# Side-chain replacements in a nanobody against a bacterial cupin domain-containing protein

The target, a cupin domain-containing protein: MQDSFIKLTDFDKSAIYLTDYSGFSEWERHPAGDELVHVIEGETTLVLLNDGIESKNKLLSGEFLVVPQGVWHRFESPKGLKVLTITPPPTEHSIIKPG

The starting nanobody, numbered sequentially like the target: QVQLVESGGGLVQAGGSLRLSCAASGFDVSLATMAWYRQAPGKEREWVAAIYVPGGRTKYADSVKGRFTISRDNAKNTVYLQMNSLKPEDTAVYYCYVLSYDDYWGQGTQVTVSA

Structure prediction before any mutation:
Amino acid sequence: MQDSFIKLTDFDKSAIYLTDYSGFSEWERHPAGDELVHVIEGETTLVLLNDGIESKNKLLSGEFLVVPQGVWHRFESPKGLKVLTITPPPTEHSIIKPG
Amino acid sequence: QVQLVESGGGLVQAGGSLRLSCAASGFDVSLATMAWYRQAPGKEREWVAAIYVPGGRTKYADSVKGRFTISRDNAKNTVYLQMNSLKPEDTAVYYCYVLSYDDYWGQGTQVTVSA
Repeated sequence: MQDSFIKLTDFDKSAIYLTDYSGFSEWERHPAGDELVHVIEGETTLVLLNDGIESKNKLLSGEFLVVPQGVWHRFESPKGLKVLTITPPPTEHSIIKPG
Repeated sequence: QVQLVESGGGLVQAGGSLRLSCAASGFDVSLATMAWYRQAPGKEREWVAAIYVPGGRTKYADSVKGRFTISRDNAKNTVYLQMNSLKPEDTAVYYCYVLSYDDYWGQGTQVTVSA
């Protein structure tokens, strides 16, 4: 697996991932369940999309947020982020803001 | 302010090659997913290729796999699309795209592939 996210282990119907990066992600969603997003170091703005409306959620080191099942989201992390996630497969992706 | 300027388009015979450039300003190309789209006359704009963050992974539309290569040159703040083995159906206006805090599109560069 050559993703930027490193799978640490399986966890129930999900997997625990860790990654270290800087930048702006594409849109993602996880139709099978909720995702935990836990900032280990650095910061991110986690952008959730509900019915076309963006909700921007700043997360600092030590903070977390649950992304509800099926909700499109993306990371804005130009200053750098080390993040642990618990993520149920599969993941759907979109480069352009989903409709 | 973010600007994207495409160049390198032109007229080429089938089987030929072109290299498109997308020069970015106001933004670091290493920090966001960047993509190429194209639009032929009378058709919807379609995705062609992307180079992602984190990790720099690339992906391609099935119609261009094995013929096109997207790459990034951080020193020149530029993204490229190397197009080989061109076909008449590749004729389109090619657009560069980035998603940072907002969506940004270039003005496009015309590629015309003659039979």

All structures and outcomes described here were computed, and none was measured experimentally.

## Thr33 to Ser, Tyr52 to Phe and Tyr97 to Met

In the starting binder, Thr33 grazed target Phe24, Glu26 and Ile95, Tyr52 lay against target Glu26 and Ile95, and Tyr97 covered target Ile95 and Ile96. Predicted binding of this variant was far weaker than that of the current lead, the starting design. No reliable complex emerged, and no single replacement could be blamed.

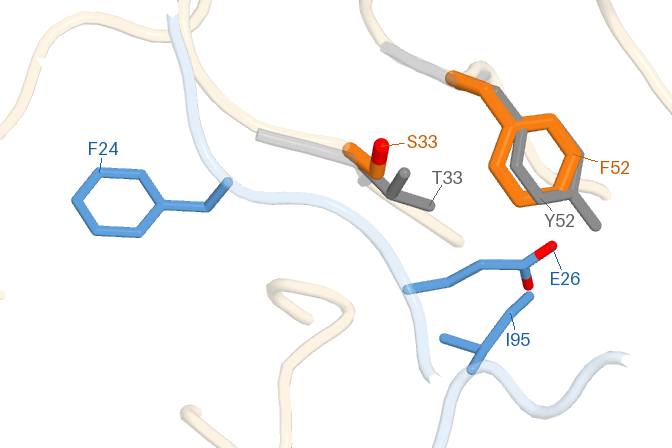
Tyr52 to Phe and Thr33 to Ser are overlaid on the earlier complex near target Phe24, Glu26 and Ile95, with old side chains gray, new ones orange and target residues blue. Here and below, any dashes link polar atoms that lie close in one sampled model; the discussion ignores those that don't recur across predictions.

## Tyr97 to Arg

This variant changed only Tyr97, the binder ring beside target Ile95 and Ile96. The computed effect on binding was strongly negative. The binder could not be placed reliably, but a charged group probably suited these hydrocarbon side chains poorly.

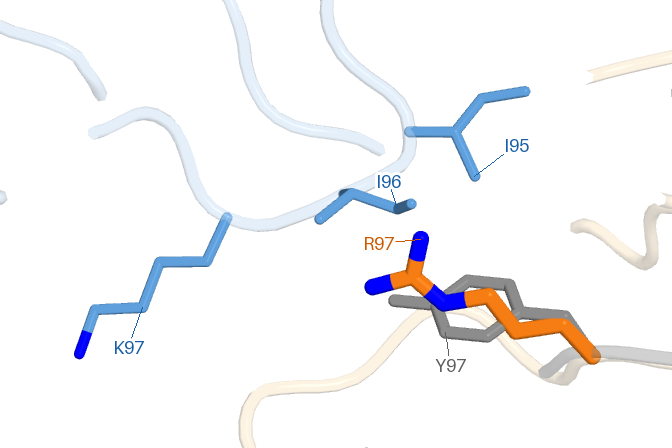
Tyr97 to Arg is overlaid on the earlier complex near target Ile95, Ile96 and Lys97.

## Leu31 to Asn, Tyr52 to His and Leu99 to Ile

Binder Leu31 touched target Ser22 and Gly23 and shared a backbone hydrogen bond with target Phe24. Binder Tyr52 met target Glu26 and Ile95, while Leu99 leaned on target Arg74. Predicted binding strength seemed lower than for the current lead. The bound arrangement was too uncertain to show why.

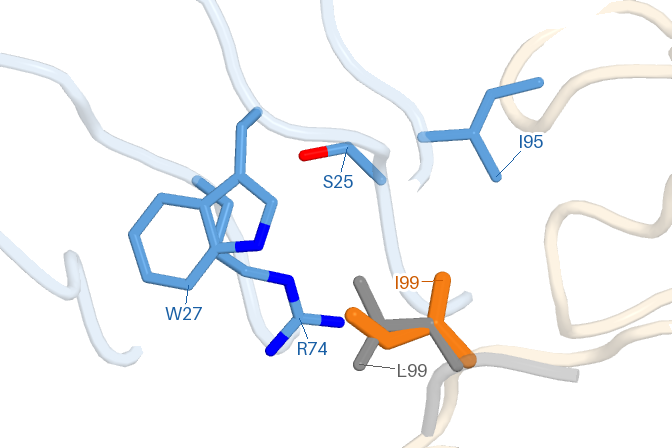
Leu99 to Ile is shown with target Trp27, Arg74 and Ile95.

## Tyr52 to Asp, Gly55 to Gln and Ser100 to Gly

In the binder, Tyr52 adjoined target Glu26 and Ile95, Gly55 brushed target Ser4, and Ser100 touched target Phe24 and made a backbone hydrogen bond to target Arg74. Carrying these replacements, the binder was expected to attach far less firmly. No dependable structure resulted, although repulsion between the new aspartate and target Glu26 may have contributed.

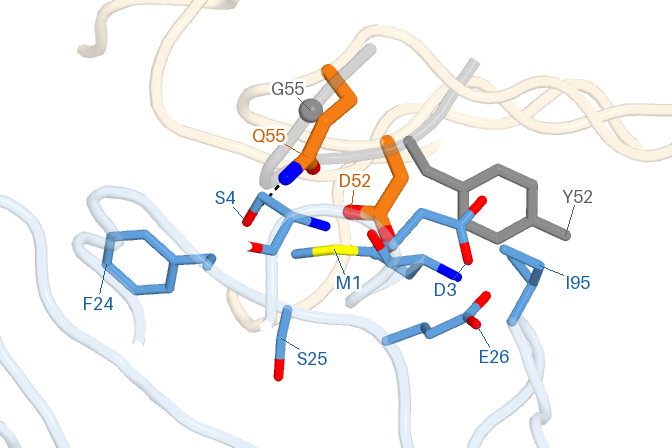
Tyr52 to Asp and Gly55 to Gln are shown with target Ser4, Glu26 and Ile95.

## Tyr52 to Leu

Here the binder ring facing target Glu26 and Ile95 was replaced alone. Modelled binding was on par with that of the current lead, which was retained. Leucine still touched target Glu26. Binder positions 35 and 52 lost contact with target Ile95, while binder Arg57 reached target Asp3. The ring therefore appeared dispensable in this setting.

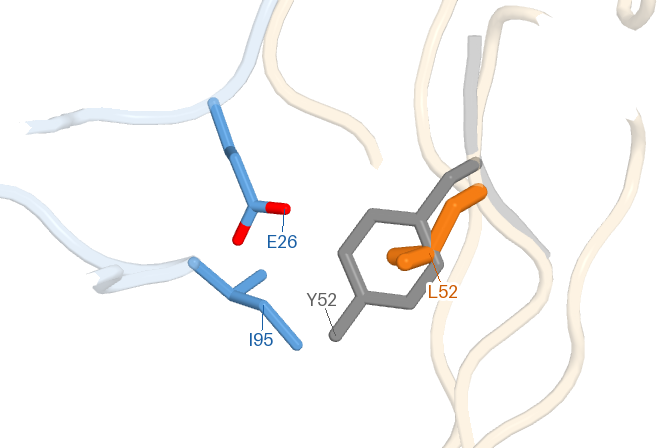
Tyr52 to Leu is shown with target Glu26 and Ile95.

## Thr33 to Asn, Tyr97 to Trp and Leu99 to Phe

Binder Thr33 skimmed target Phe24, Glu26 and Ile95, Tyr97 rested on target Ile95 and Ile96, and Leu99 met target Arg74. The predicted effect was strongly negative. Larger rings might have crowded the interface, but there was no trustworthy complex to check.

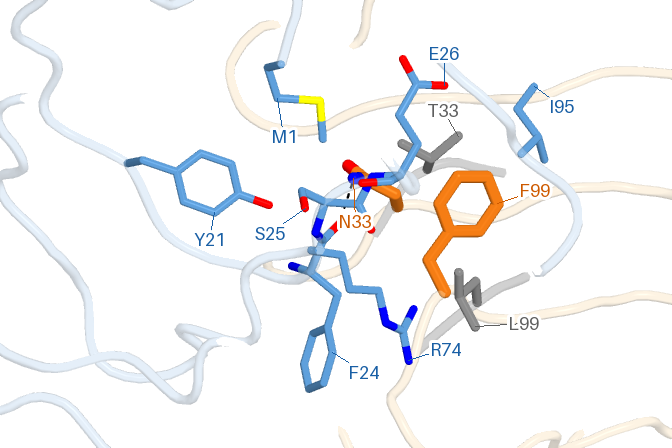
Leu99 to Phe and Thr33 to Asn are shown with target Phe24, Glu26, Arg74 and Ile95.

## Ser100 to Tyr

Ser100, in the binder's CDR3 loop, touched target Phe24 and made a backbone hydrogen bond to target Arg74. Computed binding strength was higher, and this variant became the current lead. Tyrosine kept both interactions, perhaps offering the target ring more nonpolar surface. Other shifts may also have mattered: binder Val53 reached target Tyr21 and Gly23, while Ala32 left target Phe24, and Ala35 and Trp47 left target Ile95.

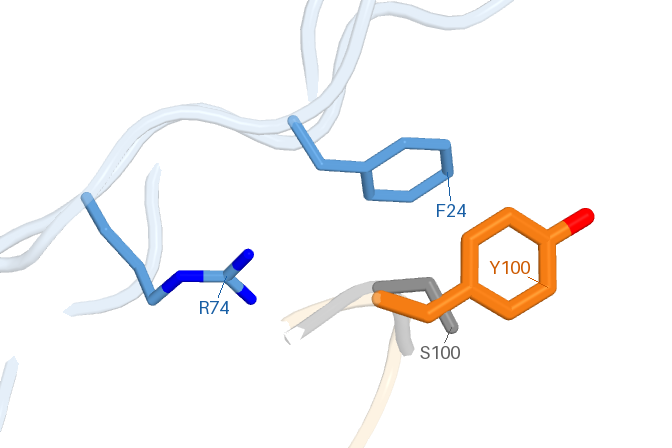
Ser100 to Tyr is shown with target Phe24 and Arg74.

## Thr33 to Ile

In the current lead, Thr33 of CDR1 rested against target Ile95. With isoleucine there, the binder was predicted to attach far more firmly, and the replacement was carried forward. Binder Ile33 spanned target Ser25, Glu26 and Ile95, although Val53 withdrew from target Tyr21 and Gly23. Isoleucine, branched like threonine but larger and without a hydroxyl, probably filled the space better while avoiding the cost of burying a polar group.

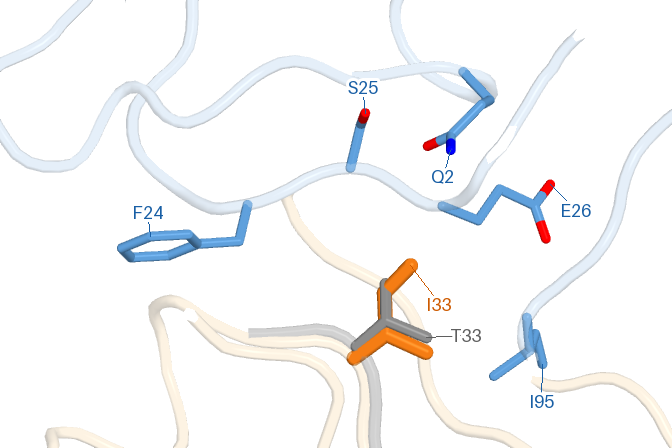
Thr33 to Ile is shown with target Ser25, Glu26 and Ile95.

## Val53 to Ile, Gly55 to Arg and Tyr100 to Ile

In the binder's CDR2, Val53 grazed target Met1, Gln2 and Phe24, and Gly55 had no lasting partner. Binder Tyr100 engaged target Phe24 and Arg74. This variant's predicted binding was stronger, making it the current lead.

Binder Ile53 nestled against target Tyr21, Gly23 and Phe24, and its backbone hydrogen-bonded to that of target Asp3. This aspartate also gained backbone hydrogen bonds from binder Arg55, Gly56 and Arg57, and contact with binder Tyr52. Binder Ile100 preserved the tyrosine's interactions, while Ile33 lost target Ile95 and Leu99 lost target Glu26 and Ile95. The new grip near the target's amino terminus plausibly outweighed those losses, though this variant could not apportion the credit.

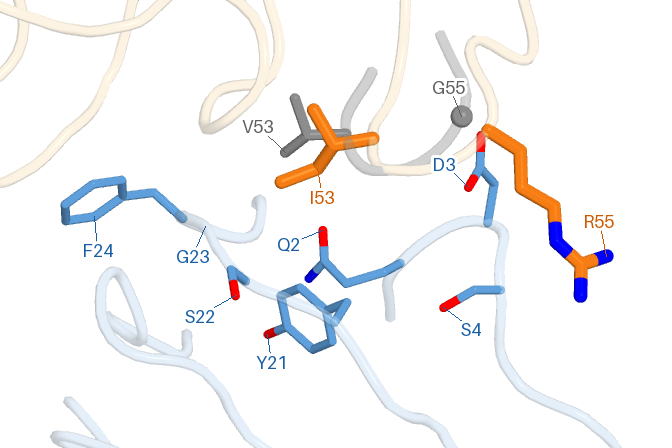
Val53 to Ile and Gly55 to Arg are shown with target Asp3, Tyr21, Gly23 and Phe24.

## Tyr101 to His

Binder Tyr101 lay against target Phe24 and Glu76. The modelled effect of its replacement was negative. Histidine still touched target Phe24 and hydrogen-bonded to target Glu76, and binder Ile33 regained target Ile95. The new bond apparently did not repay the loss of the larger ring's packing.

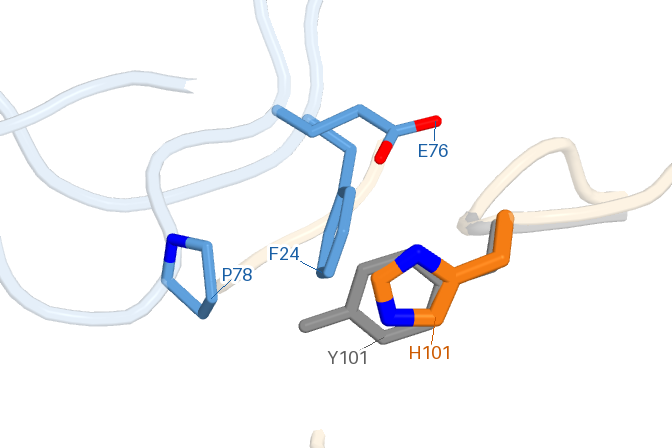
Tyr101 to His is shown with target Phe24, Glu76 and Pro78.

## Arg55 to Val

Binder Arg55 lay along target Asp3 and made a backbone hydrogen bond to it. Predicted binding strength seemed lower than for the current lead. Valine touched target Tyr21 instead, binder Tyr52 and Ile53 lost target Asp3, and Ile53 also left target Tyr21. This loosening probably outweighed the gains, which included a salt bridge from binder Arg57 to target Asp3.

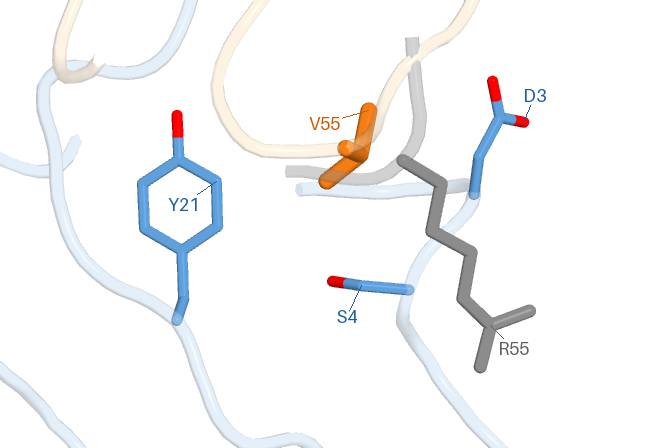
Arg55 to Val is shown with target Asp3, Ser4 and Tyr21.

## Leu31 to Tyr, Arg55 to Gly and Tyr101 to Arg

Binder Leu31 bordered target Ser22 through Phe24, Arg55 held target Asp3, and Tyr101 met target Phe24 and Glu76. So altered, the binder was expected to attach far less firmly. Its Tyr31 additionally reached target Pro78, but Gly55 made no persistent contact, Arg101 lost target Glu76, and Tyr52, Ile53 and Arg57 lost interactions with target Asp3. Losses in CDR2 and CDR3 likely added together.

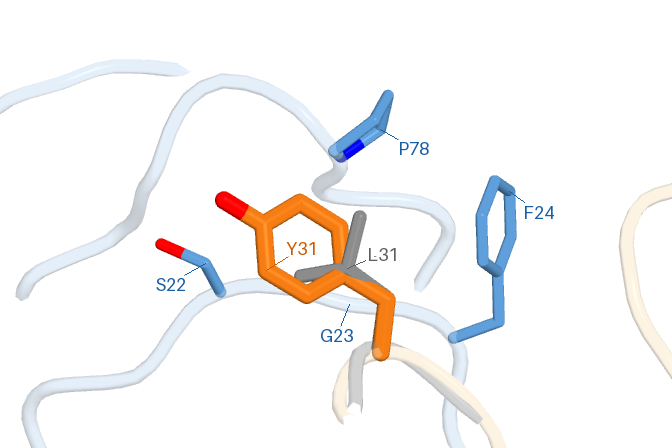
Leu31 to Tyr is shown with target Ser22, Gly23, Phe24 and Pro78.

## Leu31 to Asp, Arg57 to Glu and Tyr97 to Gly

Binder Leu31 ran alongside target Ser22 through Phe24, Arg57 engaged target Asp3, and Tyr97 covered target Ile95 and Ile96. Computed binding was far weaker than that of the current lead. No convincing complex formed, leaving repulsion from target Asp3 and loss of the tyrosine ring as possible causes.

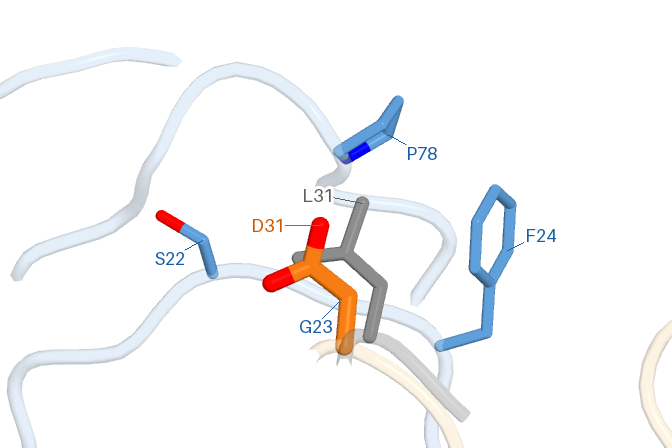
Leu31 to Asp is overlaid on the earlier complex near target Ser22, Gly23 and Phe24.

## Leu31 to Glu

This variant changed only binder Leu31, which rested on target Ser22 and Gly23. The predicted effect was negative. Glutamate kept the backbone hydrogen bond to target Phe24 and lay against that residue, but left the serine and glycine. A nonpolar side chain presumably fitted there better than a carboxylate, which prefers water.

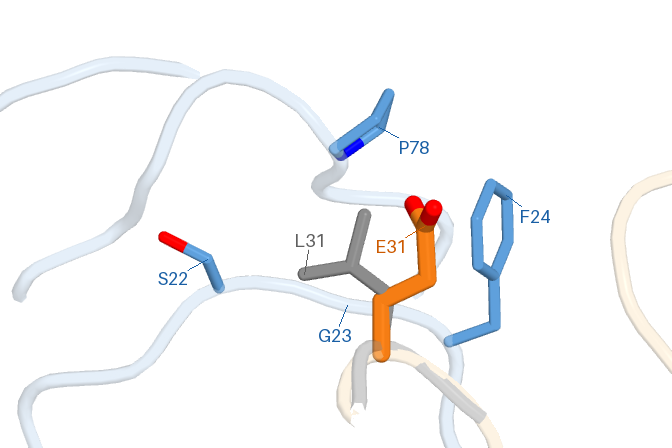
Leu31 to Glu is shown with target Ser22, Gly23 and Phe24.

## Tyr52 to Arg

Binder Tyr52 now touched target Asp3 and Glu26, hydrogen-bonding to the latter. Modelled binding strength was lower than for the current lead. Arginine stayed against target Asp3 and formed a salt bridge with target Glu26, while binder Trp47 regained target Ile95. These contacts did not explain the decline, though stripping water from the charges may have been costly.

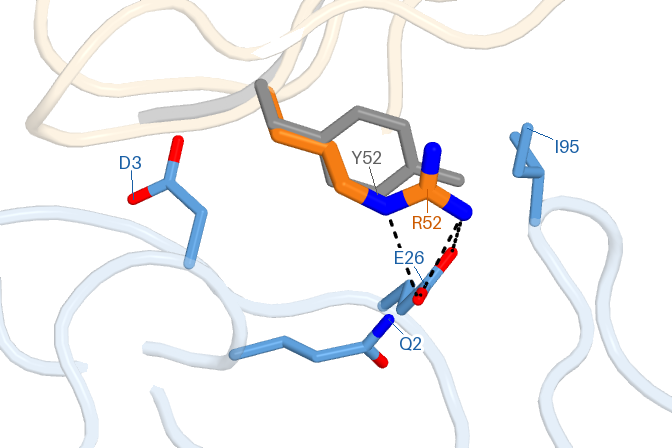
Tyr52 to Arg is shown with target Asp3, Glu26 and Ile95.

## Ile53 to Val, Ile100 to Ser and Tyr101 to Ser

These binder residues all touched target Phe24. Ile53 also engaged target Asp3, Tyr21 and Gly23, Ile100 bonded to target Arg74, and Tyr101 met target Glu76. With the smaller side chains, the binder was predicted to attach far less firmly. Its Val53 only grazed target Asp3 and Phe24, Ser101 lost target Glu76, and Ser100 kept that position's interactions. Reduced nonpolar bulk around target Phe24 probably contributed.

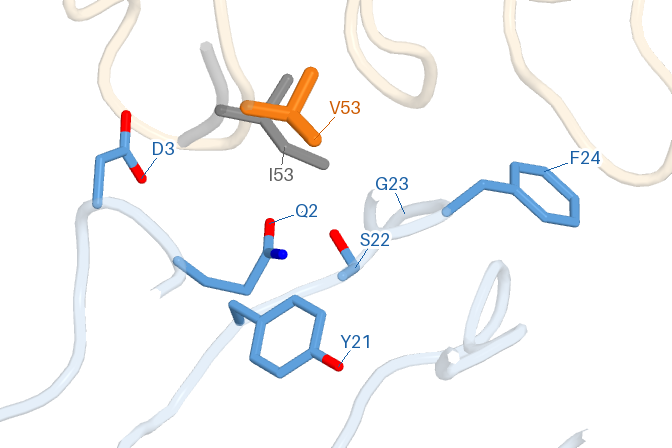
Ile53 to Val is shown with target Asp3, Tyr21, Gly23 and Phe24.

## Gly56 to Thr

Binder Gly56 made a backbone hydrogen bond to target Asp3. This variant's predicted binding was weaker than that of the current lead. Threonine found no stable partner, and binder Tyr52, Ile53 and Arg55 lost interactions with target Asp3, although binder Arg57 gained a salt bridge to it. Glycine probably allowed a loop shape that branched threonine disfavored.

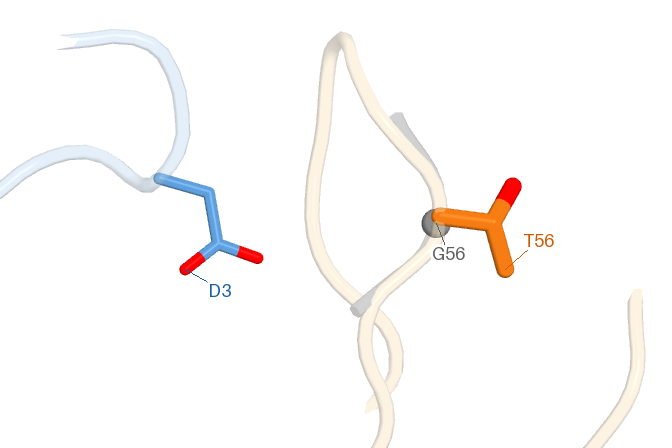
Gly56 to Thr is shown with target Asp3.

## The resulting design and what the target wanted

The best design combined Thr33 to Ile, Val53 to Ile, Gly55 to Arg and Ser100 to Ile, the last by way of tyrosine. It was predicted to bind far more strongly than the starting nanobody.

Its sequence was: QVQLVESGGGLVQAGGSLRLSCAASGFDVSLAIMAWYRQAPGKEREWVAAIYIPRGRTKYADSVKGRFTISRDNAKNTVYLQMNSLKPEDTAVYYCYVLIYDDYWGQGTQVTVSA

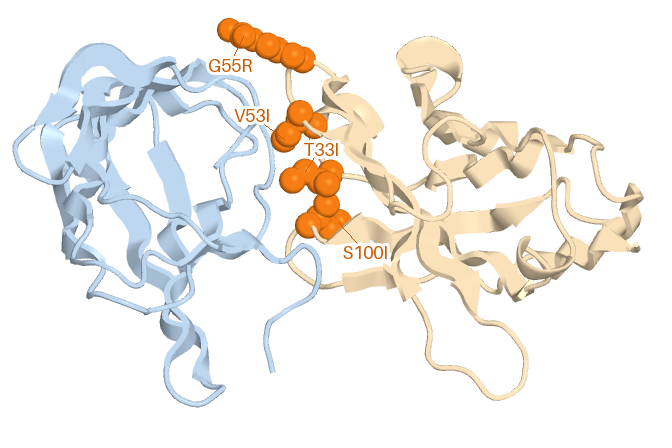
The final complex is shown with the target pale blue, the binder pale orange and the side chains changed from the start as orange spheres.

The predictions favored nonpolar bulk along target Tyr21 through Glu26: leucine at binder position 31, isoleucine at 33 and 53, isoleucine or tyrosine at 100, and tyrosine at 101. They also favored a CDR2 backbone that hydrogen-bonded to target Asp3, supported by binder Arg55 and Gly56. Binder position 52 suited tyrosine and, in the starting design, tolerated leucine. Binder Tyr97 seemed best kept against target Ile95 and Ile96, the latter also met by framework Tyr37 and Trp105, since every variant replacing it fared far worse.

The predictions argued against acidic residues at binder position 31, charge at 52 or 97, and smaller side chains around target Phe24. They also discouraged trading close packing or backbone hydrogen bonds for a new salt bridge or side-chain hydrogen bond.